The target was the bacillithiol system redox-active protein YtxJ from a Hydrogenedentes bacterium.

Target sequence: MEELTTPEAAEAFLVRHGDAPVLVFKHSTRCPISAAALRRTEAWLAAKGDDAPPAARVNVVECRAVSNYLSERLGVSHASPQAFLCRSGRPFWHASHGAITGEALDGVETRGIPE

Starting antibody Fv, numbered sequentially along each chain: VH: QVQLQQSDAELVKPGASVKISCKASGYTFTGFGMHWAKQKPEQGLEWIGYISPKKGTTKYNEKFKGKATLTADKSSSTAYMQLNSLTSEDSAVYFCKRNFFSHWGQGTTLTVSS VL: DIQMTQSPASLSVSVGETVTITCRASENIAGILAWYQQKQGKSPQLLVYAADSLEDGVPSRFSGSGSGTQYSLKINSLQSEDFGSYYCQHFKKKYITFGGGTRLEIK

This is the structural model for those sequences.
């Protein structure tokens, strides 16, 4: 999972993959709830293998400028942990805390890929 | 709802080949990879290999290279595993499994008997 | 490749007892570990993933724990429907590694 440490890196990541889905994870380091949600997300990515979307993480305490940028840029109020699935720089799914699950991520992929 | 429907049980003679099918429904077949596993009676699960239906790429457990061949047919949303040169050691239940946790086929029992 | 060592291989217990099954990885797997239950003649069913995340519909008497190379599945107050086989599983890009399994039998 790529680490985003500047707003410029976050913007570049959001647009770099065009219309292909990307995952962005807002992580609170040393928070057990965030660590558990991150593990659930990483388990889902590992299980997807070659089919996994590109994924990036921001450590929200250490990189507050990036966290604030993402809240404004994506139009979603801050939470940590918080996960987004985005395409063309726009979120089409997000969740926070206990709602960040492999089931939720798999459900979006199962239902939301009509092409 | 995601469903993986496997072909019926097979009874075959040593030296023969068999092709087990796994028909997928309820999701975009090319969006997820497919794993195969072997389970001998009263024994554990053993991973055979992986196929990406989108790319056609495969990866095999070294133990099964030359024994198993994985293919996928996008038009029928069906994954296949061919097992060659069968011996009694190949008698087992074989499962297909989509590359996220909860989606397994029902299993196909293969009996190799002289 | 990563090796998964599961113990015990079998266990005889009574309804109402607490059971712990362990799985050791040959290297750090960072909590990328699942637990499955398999009833005789059926396909495996997911209980826990990401070491400690309970799958929807799984009773709360099941719990997973662990980190690094050491992982456990705990069943509190065993019920009659809990007898069967249990497997740990690690997965990495394009491959799966299973533990050897634990057969849980009624005493």
């Amino acid at each position: 999972m790529e680490e985003l440490t500047t707003p410029e890196a976050a913007e570049a990541f959001l647009v770099r993959h065009g219309d292909a889905p990307v995952l962005v994870f807002k992580h609170s380091t040393r928070c057990p709830i965030s660590a558990a949600a991150l593990r659930r997300t990483e388990a889902w990515l590992a299980a997807k293998g070659d089919d996994a979307p590109p994924a990036a993480r921001v450590n929200v305490v250490e990189c507050r400028a990036v966290s604030n940028y993402l809240s404004e840029r994506l139009g979603v109020s801050h939470a940590s942990p918080q996960a987004f699935l985005c395409r063309s720089g726009r979120p089409f799914w997000h969740a926070s805390h206990g709602a960040i699950t492999g089931e939720a991520l798999d459900g979006v992929e199962t239902r939301g890929i009509p092409e | 709802q995601v469903q993986l429907q496997q072909s019926d049980a097979e009874l075959v003679k040593p030296g023969a080949s068999v092709k087990i099918s796994c028909k997928a429904s309820g999701y975009t077949f090319t969006g997820f990879g497919m794993h195969w596993a072997k389970q001998k009676p009263e024994q554990g699960l053993e991973w055979i290999g992986y196929i990406s239906p989108k790319k056609g790429t495969t990866k095999y457990n070294e133990k099964f290279k030359g024994k198993a061949t994985l293919t996928a047919d996008k038009s029928s949303s069906t994954a296949y595993m061919q097992l060659n040169s069968l011996t009694s050691e190949d008698s087992a239940v074989y499962f297909c499994k989509r590359n996220f946790f909860s989606h397994w086929g029902q299993g196909t029992t293969l009996t190799v008997s002289s | 490749d990563i090796q998964m060592t599961q113990s015990p291989a079998s266990l005889s217990v009574s309804v109402g007892e607490t059971v712990t099954i362990t799985c050791r990885a040959s290297e750090n797997i960072a909590g990328i570990l699942a637990w499955y239950q398999q009833k005789q003649g059926k396909s495996p069913q997911l209980l826990v993933y990401a070491a400690d995340s309970l799958e929807d519909g799984v009773p709360s008497r099941f719990s997973g724990s662990g980190s690094g190379t050491q992982y456990s599945l705990k069943i509190n107050s065993l019920q009659s429907e809990d007898f069967g086989s249990y497997y740990c599983q690690h997965f990495k890009k394009k491959y799966i590694t299973f533990g050897g399994g634990t057969r849980l039998e009624i005493k």

Nothing was measured in a lab; every structure and every effect on binding was a computed prediction.

## Mutant 1

The starting Fv was the first template, the best design so far. Light Y49->Q replaced a framework tyrosine that rested against target R40 and G102 and hydrogen-bonded to the G102 backbone. With this mutation, the binder was predicted to bind far less tightly. No reliable binding position emerged. Glutamine can form hydrogen bonds, but probably lacked the ring's reach and flat packing surface.

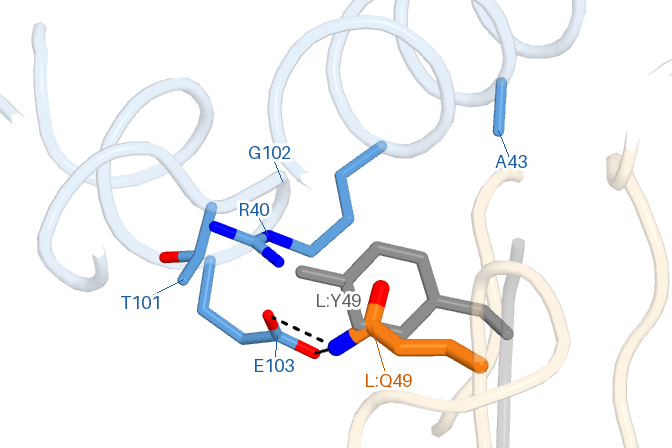
Light Y49->Q near target R40, G102 and E103, with the old side chain gray, the new one orange and target residues blue. Each close-up shows one of several predicted models, with close polar atoms joined by dashes; the text goes by what most predictions agree on, which may be fewer bonds.

## Mutant 2

Heavy N99->Q came with light A50->L. Heavy N99, in CDR-H3, touched target A47 and K48 and hydrogen-bonded to D51 and the K48 backbone; light A50 lay against target R39 and R40. The pair yielded a much weaker predicted grip than the template's. The complex was left uncertain, and either larger side chain might have crowded its site.

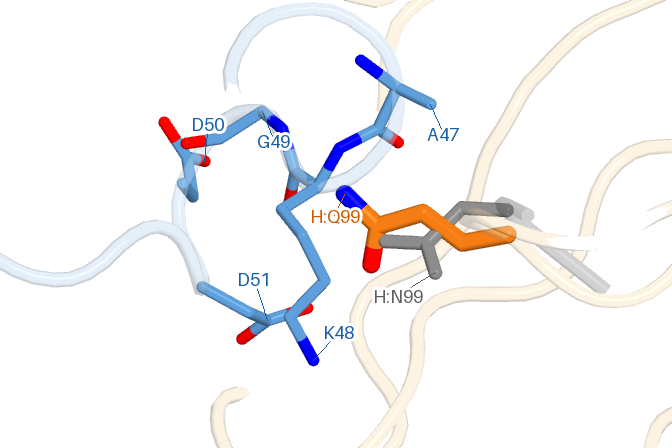
Heavy N99->Q beside target A47, K48 and D51.

## Mutant 3

Heavy G26->S, heavy S52->Q and light D52->E came together. The heavy residues only grazed target T110 and D51, respectively, while light D52 formed a salt bridge with target R39. The mutations were predicted to hurt binding badly. No dependable arrangement was found. Glutamate kept the charge, but its length may have spoiled the bridge; either heavy mutation could also have been responsible.

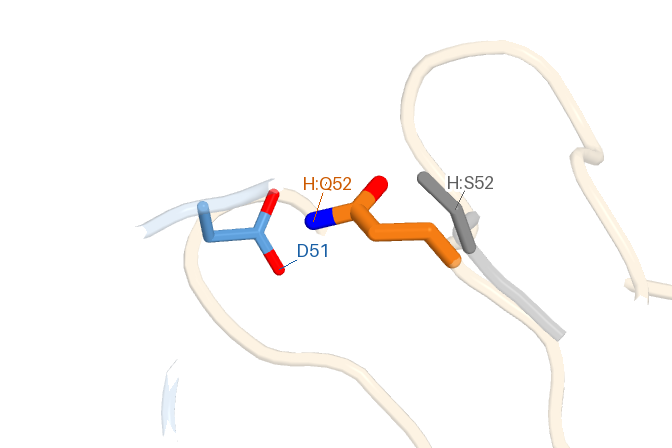
Heavy S52->Q beside target D51.

## Mutant 4

Heavy F32->Y and G33->Y altered CDR-H1, where F32 leaned on target E109 and the G33 backbone hydrogen-bonded to target D51. Computed binding was far weaker. The binder had no clear placement. A ring in place of glycine might have distorted the loop, though the added hydroxyl at heavy 32 could also have mattered.

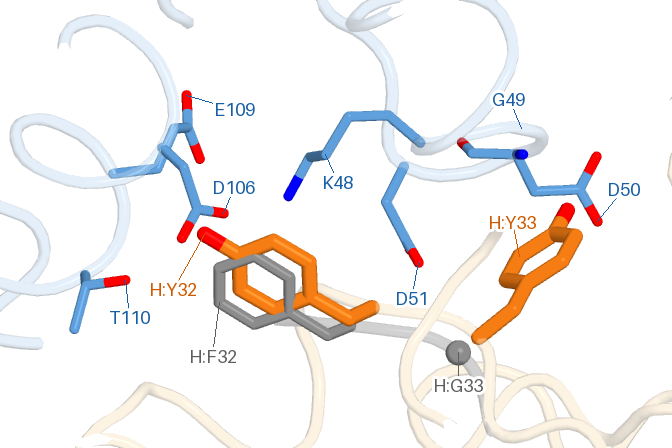
Heavy F32->Y and G33->Y near target K48, D51 and E109.

## Mutant 5

Heavy G31->N accompanied heavy F100->A. The G31 backbone hydrogen-bonded to target K48, and F100 nestled against target W44, A47, G102 and D106. With both mutations, the binder appeared to bind more tightly in the prediction, and it became the template.

Heavy N31 kept the K48 bond and added one to the target E109 backbone. Heavy A100 touched only target A47, but heavy F101 now met target W44, and heavy K55 reached target D50. Heavy G33 and N99 lost their bonds to target D51 and the K48 backbone, respectively. The new bond and the substitute ring plausibly outweighed these losses, though neither mutation was tested alone.

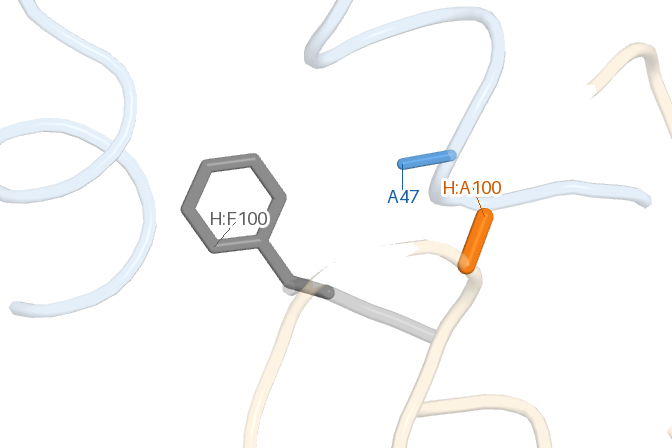
Heavy F100->A beside target A47.

## Mutant 6

Heavy N31->R, heavy F32->H and light K94->D were combined. Heavy N31 bonded to target K48 and E109, heavy F32 covered target E109 and T110, and light K94 formed a salt bridge with target D50. The mutant's modelled grip was less firm than the template's.

Heavy R31 reached target I113 but lost the E109 bond, heavy H32 merely brushed the surface, and light D94 gave up the bridge. Together these losses probably outweighed a new bond from heavy Y50 to target D51.

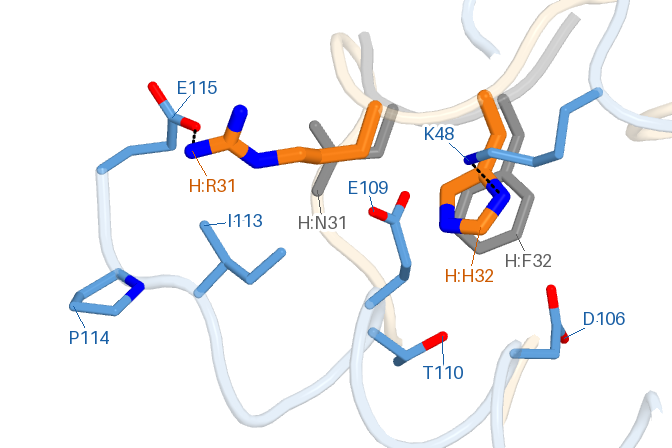
Heavy N31->R and F32->H near target K48, E109, T110 and I113.

## Mutant 7

Light Y49->L replaced a tyrosine that now contacted target R40, G102 and E103, hydrogen-bonding to the last two. It was predicted to damage binding severely. The complex could not be placed reliably. As neither greasy leucine nor polar glutamine substituted well, the site probably needed ring and hydroxyl together.

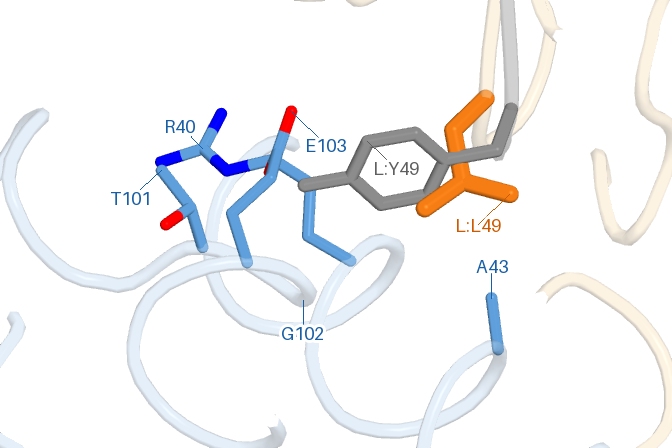
Light Y49->L near target R40, G102 and E103.

## Mutant 8

Heavy F32->T exchanged the ring lying on target E109 and T110 for a small polar group. The calculation gave much weaker binding. Threonine hydrogen-bonded to target K48 and E109, and heavy R98 gained a salt bridge with E109, but heavy N31 and light A50 lost bonds to target E109 and R39, respectively. The new polar contacts, which must compete with water, apparently could not replace the ring's packing.

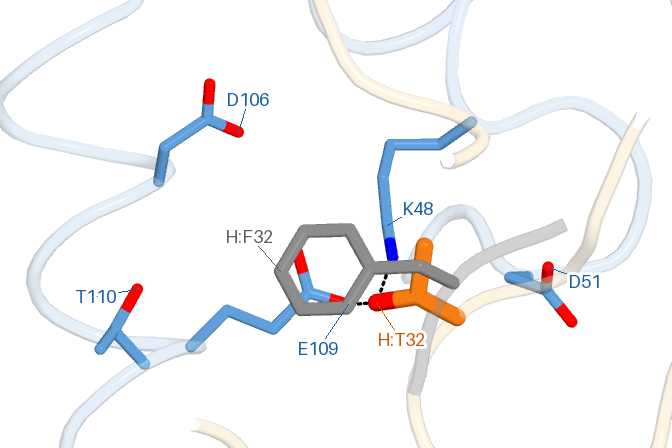
Heavy F32->T among target K48, E109 and T110.

## Mutant 9

Heavy N99->P was paired with heavy A100->F. Both old residues touched target A47, and N99 also met target K48. With this pair, predicted binding was about as tight as before, so the template stayed.

Heavy P99 touched only target A47. Heavy F100 regained target W44, G102 and D106, while heavy F101 lost W44. The neighboring rings seemed to trade places, which could explain the even result.

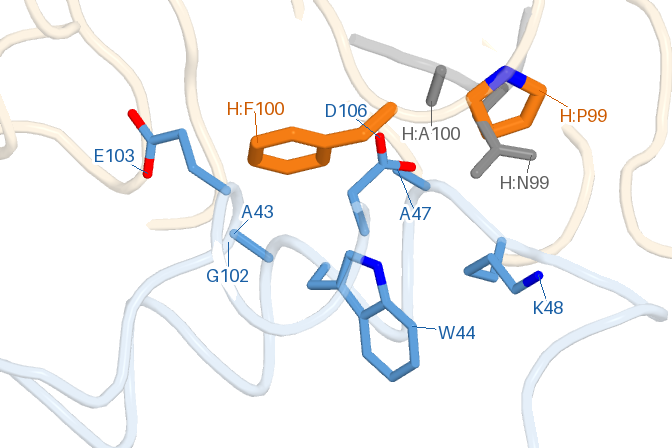
Heavy N99->P and A100->F near target W44, A47, G102 and D106.

## Mutant 10

Heavy Y50->W changed a CDR-H2 residue that hydrogen-bonded to the target D50 backbone. It yielded a binder expected to grip far less firmly than the template. No convincing complex formed. Tryptophan is bulkier and places its hydrogen-bond donor differently, so it probably fitted this target loop poorly.

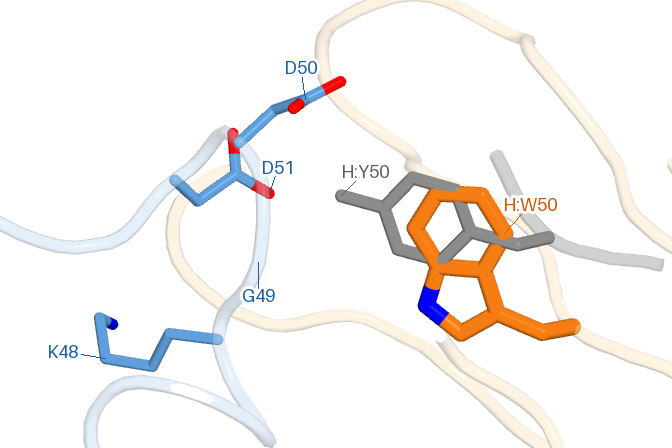
Heavy Y50->W beside target D50 and D51.

## Mutant 11

Heavy R98->D reversed the charge of a CDR-H3 residue salt-bridged to target D106. This was predicted to harm binding greatly. The binder's position became uncertain, likely because an attraction had turned into repulsion on an acidic helix.

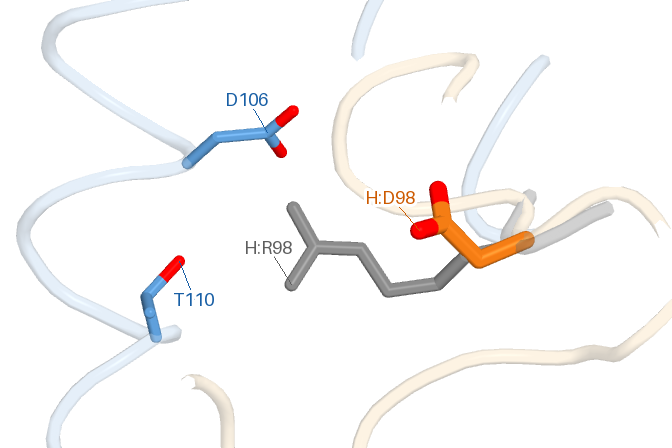
Heavy R98->D near target D106 and T110.

## Mutant 12

Heavy F32->H joined light G31->D and D56->K. Heavy F32 rested on target E109 and T110, light G31 skimmed target R39, and light D56 sat near the similarly charged target E103. Binding was computed to be far weaker.

Light K56 touched target E103 and light D31 still only skimmed R39, so neither promising charge made a salt bridge. Heavy H32 shifted to target D106, and heavy F101 lost target W44. Disturbed heavy-chain packing was a plausible cause.

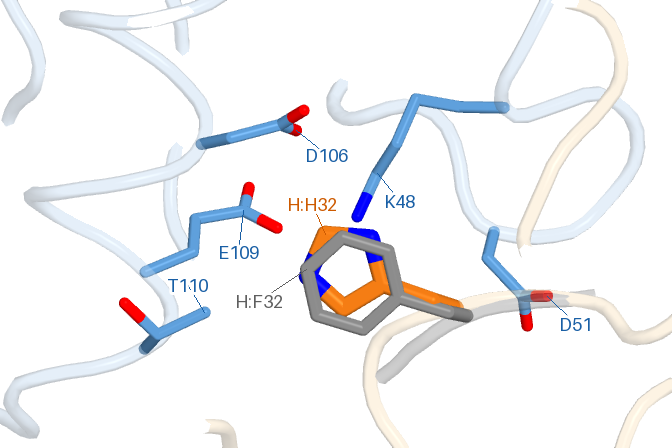
Heavy F32->H near target D106, E109 and T110.

## Mutant 13

Heavy N99->T changed a residue lying against target A47 and K48. With threonine, the binder was predicted to bind more tightly, and this mutant became the template.

Heavy T99 touched only target K48, which heavy F32 now also reached, and heavy G33 recovered its bond to target D51. Heavy A100 lost target A47, and light-chain contacts shifted. The compact, branched side chain may have helped the heavy loops settle around target K48.

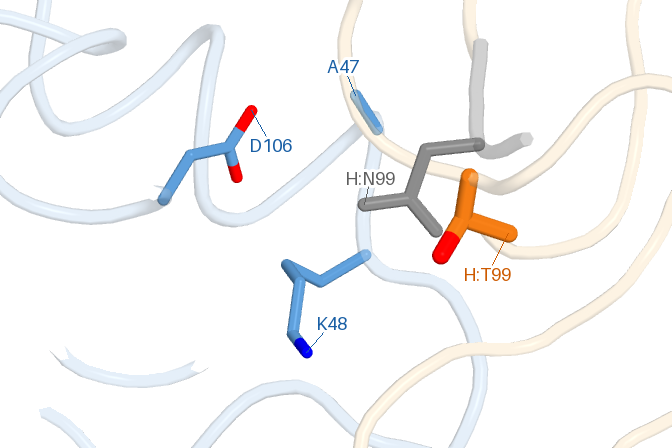
Heavy N99->T near target A47 and K48.

## Mutant 14

Heavy F32->H came with the reversal heavy T99->N. Both old residues touched target K48, and F32 also covered target E109 and T110. The result was a far looser modelled grip than the template's.

Heavy H32 moved to target D106, heavy N99 to target A47, and heavy R98 lost a hydrogen bond to target T110. Undoing the threonine gain and weakening the ring's packing probably both contributed.

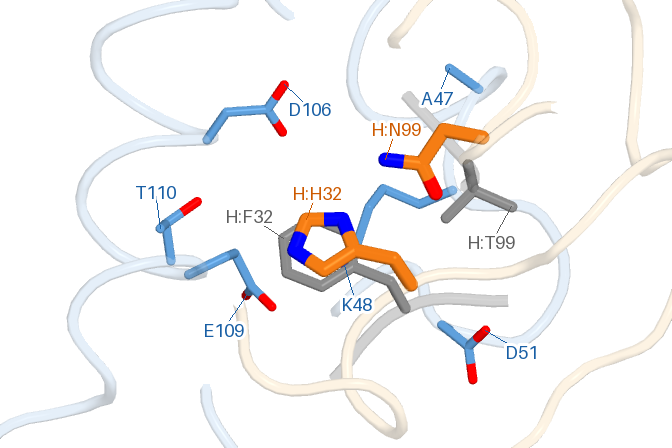
Heavy F32->H and T99->N near target A47, K48, D106 and E109.

## Mutant 15

Heavy N31->M accompanied light A50->Y and L54->K. Heavy N31 bonded to target K48 and E109, light A50 fitted against target R39 and R40, and light L54 hardly reached target E103. The set was predicted to hurt binding greatly. No trustworthy placement emerged. Methionine's side chain could not replace asparagine's hydrogen bonding, and tyrosine may have been too large, but the effects were inseparable.

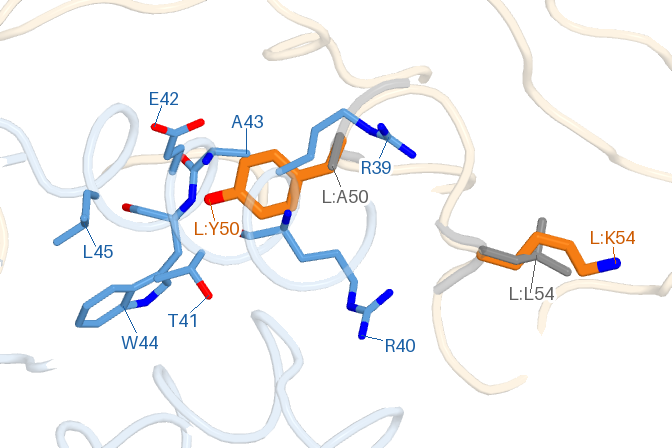
Light A50->Y and L54->K, with target R39, R40 and A43.

## Mutant 16

Heavy T58->I, light E55->A and light I96->W were combined. Only light E55 had steady target contact, pressing its negative charge against target E103. Computed binding was tighter, making this mutant the template.

Light A55 scarcely touched target E103, and the other new residues made no lasting contact. Heavy F101 gained a backbone bond to target D106 and light F91 regained target A43, although light A50 lost its bond to target R39. Relief of repulsion was a reasonable explanation, but indirect effects of the other mutations remained possible.

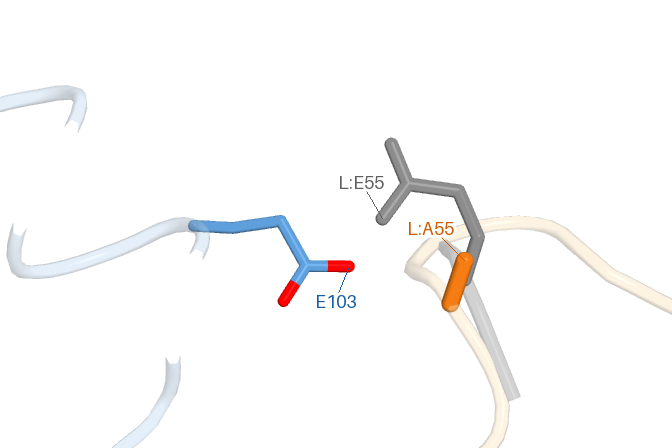
Light E55->A beside target E103.

## Mutant 17

Heavy F32->Q and S52->P came with light A50->K. Heavy F32 covered target K48, E109 and T110, heavy S52 hydrogen-bonded to target D51, and light A50 touched target R40. With these mutations, predicted binding was far less tight. The complex was unresolved. Losing the ring, losing the serine hydroxyl, or putting lysine beside arginines could each have contributed.

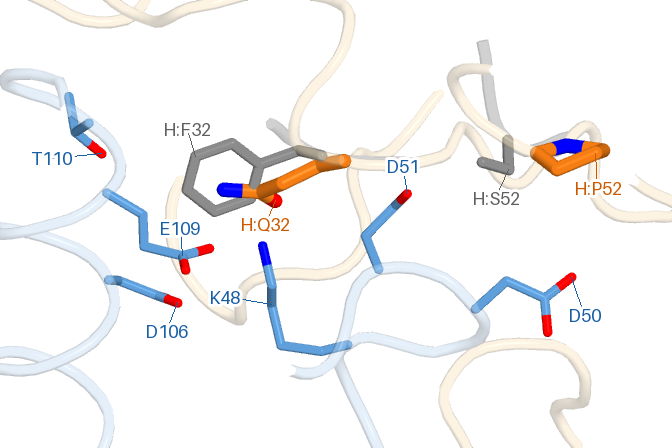
Heavy F32->Q and S52->P near target K48, D51 and E109.

## What the predictions favored

Mutant 16 was the best design, with a confidently modelled interface and far better predicted binding than the start. It carried heavy G31->N, T58->I, N99->T and F100->A, plus light E55->A and I96->W.

Final sequence: VH: QVQLQQSDAELVKPGASVKISCKASGYTFTNFGMHWAKQKPEQGLEWIGYISPKKGTIKYNEKFKGKATLTADKSSSTAYMQLNSLTSEDSAVYFCKRTAFSHWGQGTTLTVSS VL: DIQMTQSPASLSVSVGETVTITCRASENIAGILAWYQQKQGKSPQLLVYAADSLADGVPSRFSGSGSGTQYSLKINSLQSEDFGSYYCQHFKKKYWTFGGGTRLEIK

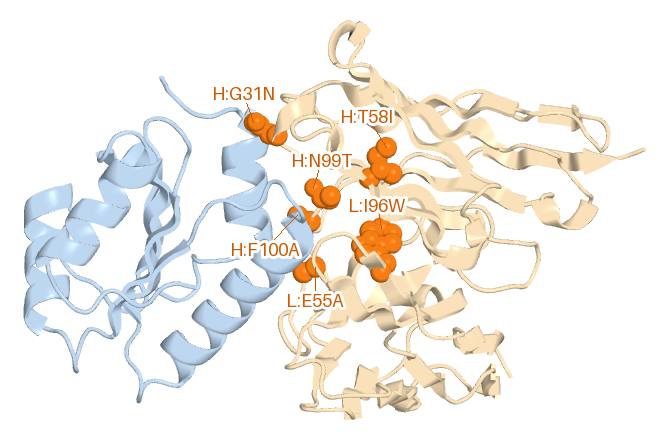
The final complex, with the target pale blue, the binder pale orange and side chains that differ from the start as orange spheres.

The predictions favored aromatic anchors: light Y49 at target R40, G102 and E103, and heavy F32 at target K48, E109 and T110. Heavy F101 and light F91 covered the target helix around A43 and A47. Threonine suited heavy 99, while heavy N31 and A100 were favored as a pair.

The target's D50 and D51 loop was held by hydrogen bonds from heavy G33, Y50, S52, K55 and T57, and by a salt bridge from light K94. Complementary charge also appeared useful, with light D52 at target R39 and heavy R98 near target D106 and T110.

The clearest things to avoid were shrinking the rings at light 49 or heavy 32, tryptophan at heavy 50, and a negative charge at heavy 98. More tentatively, since these mutations came in groups, the predictions favored keeping light 50 and heavy 33 small and leaving light 55 uncharged beside target E103.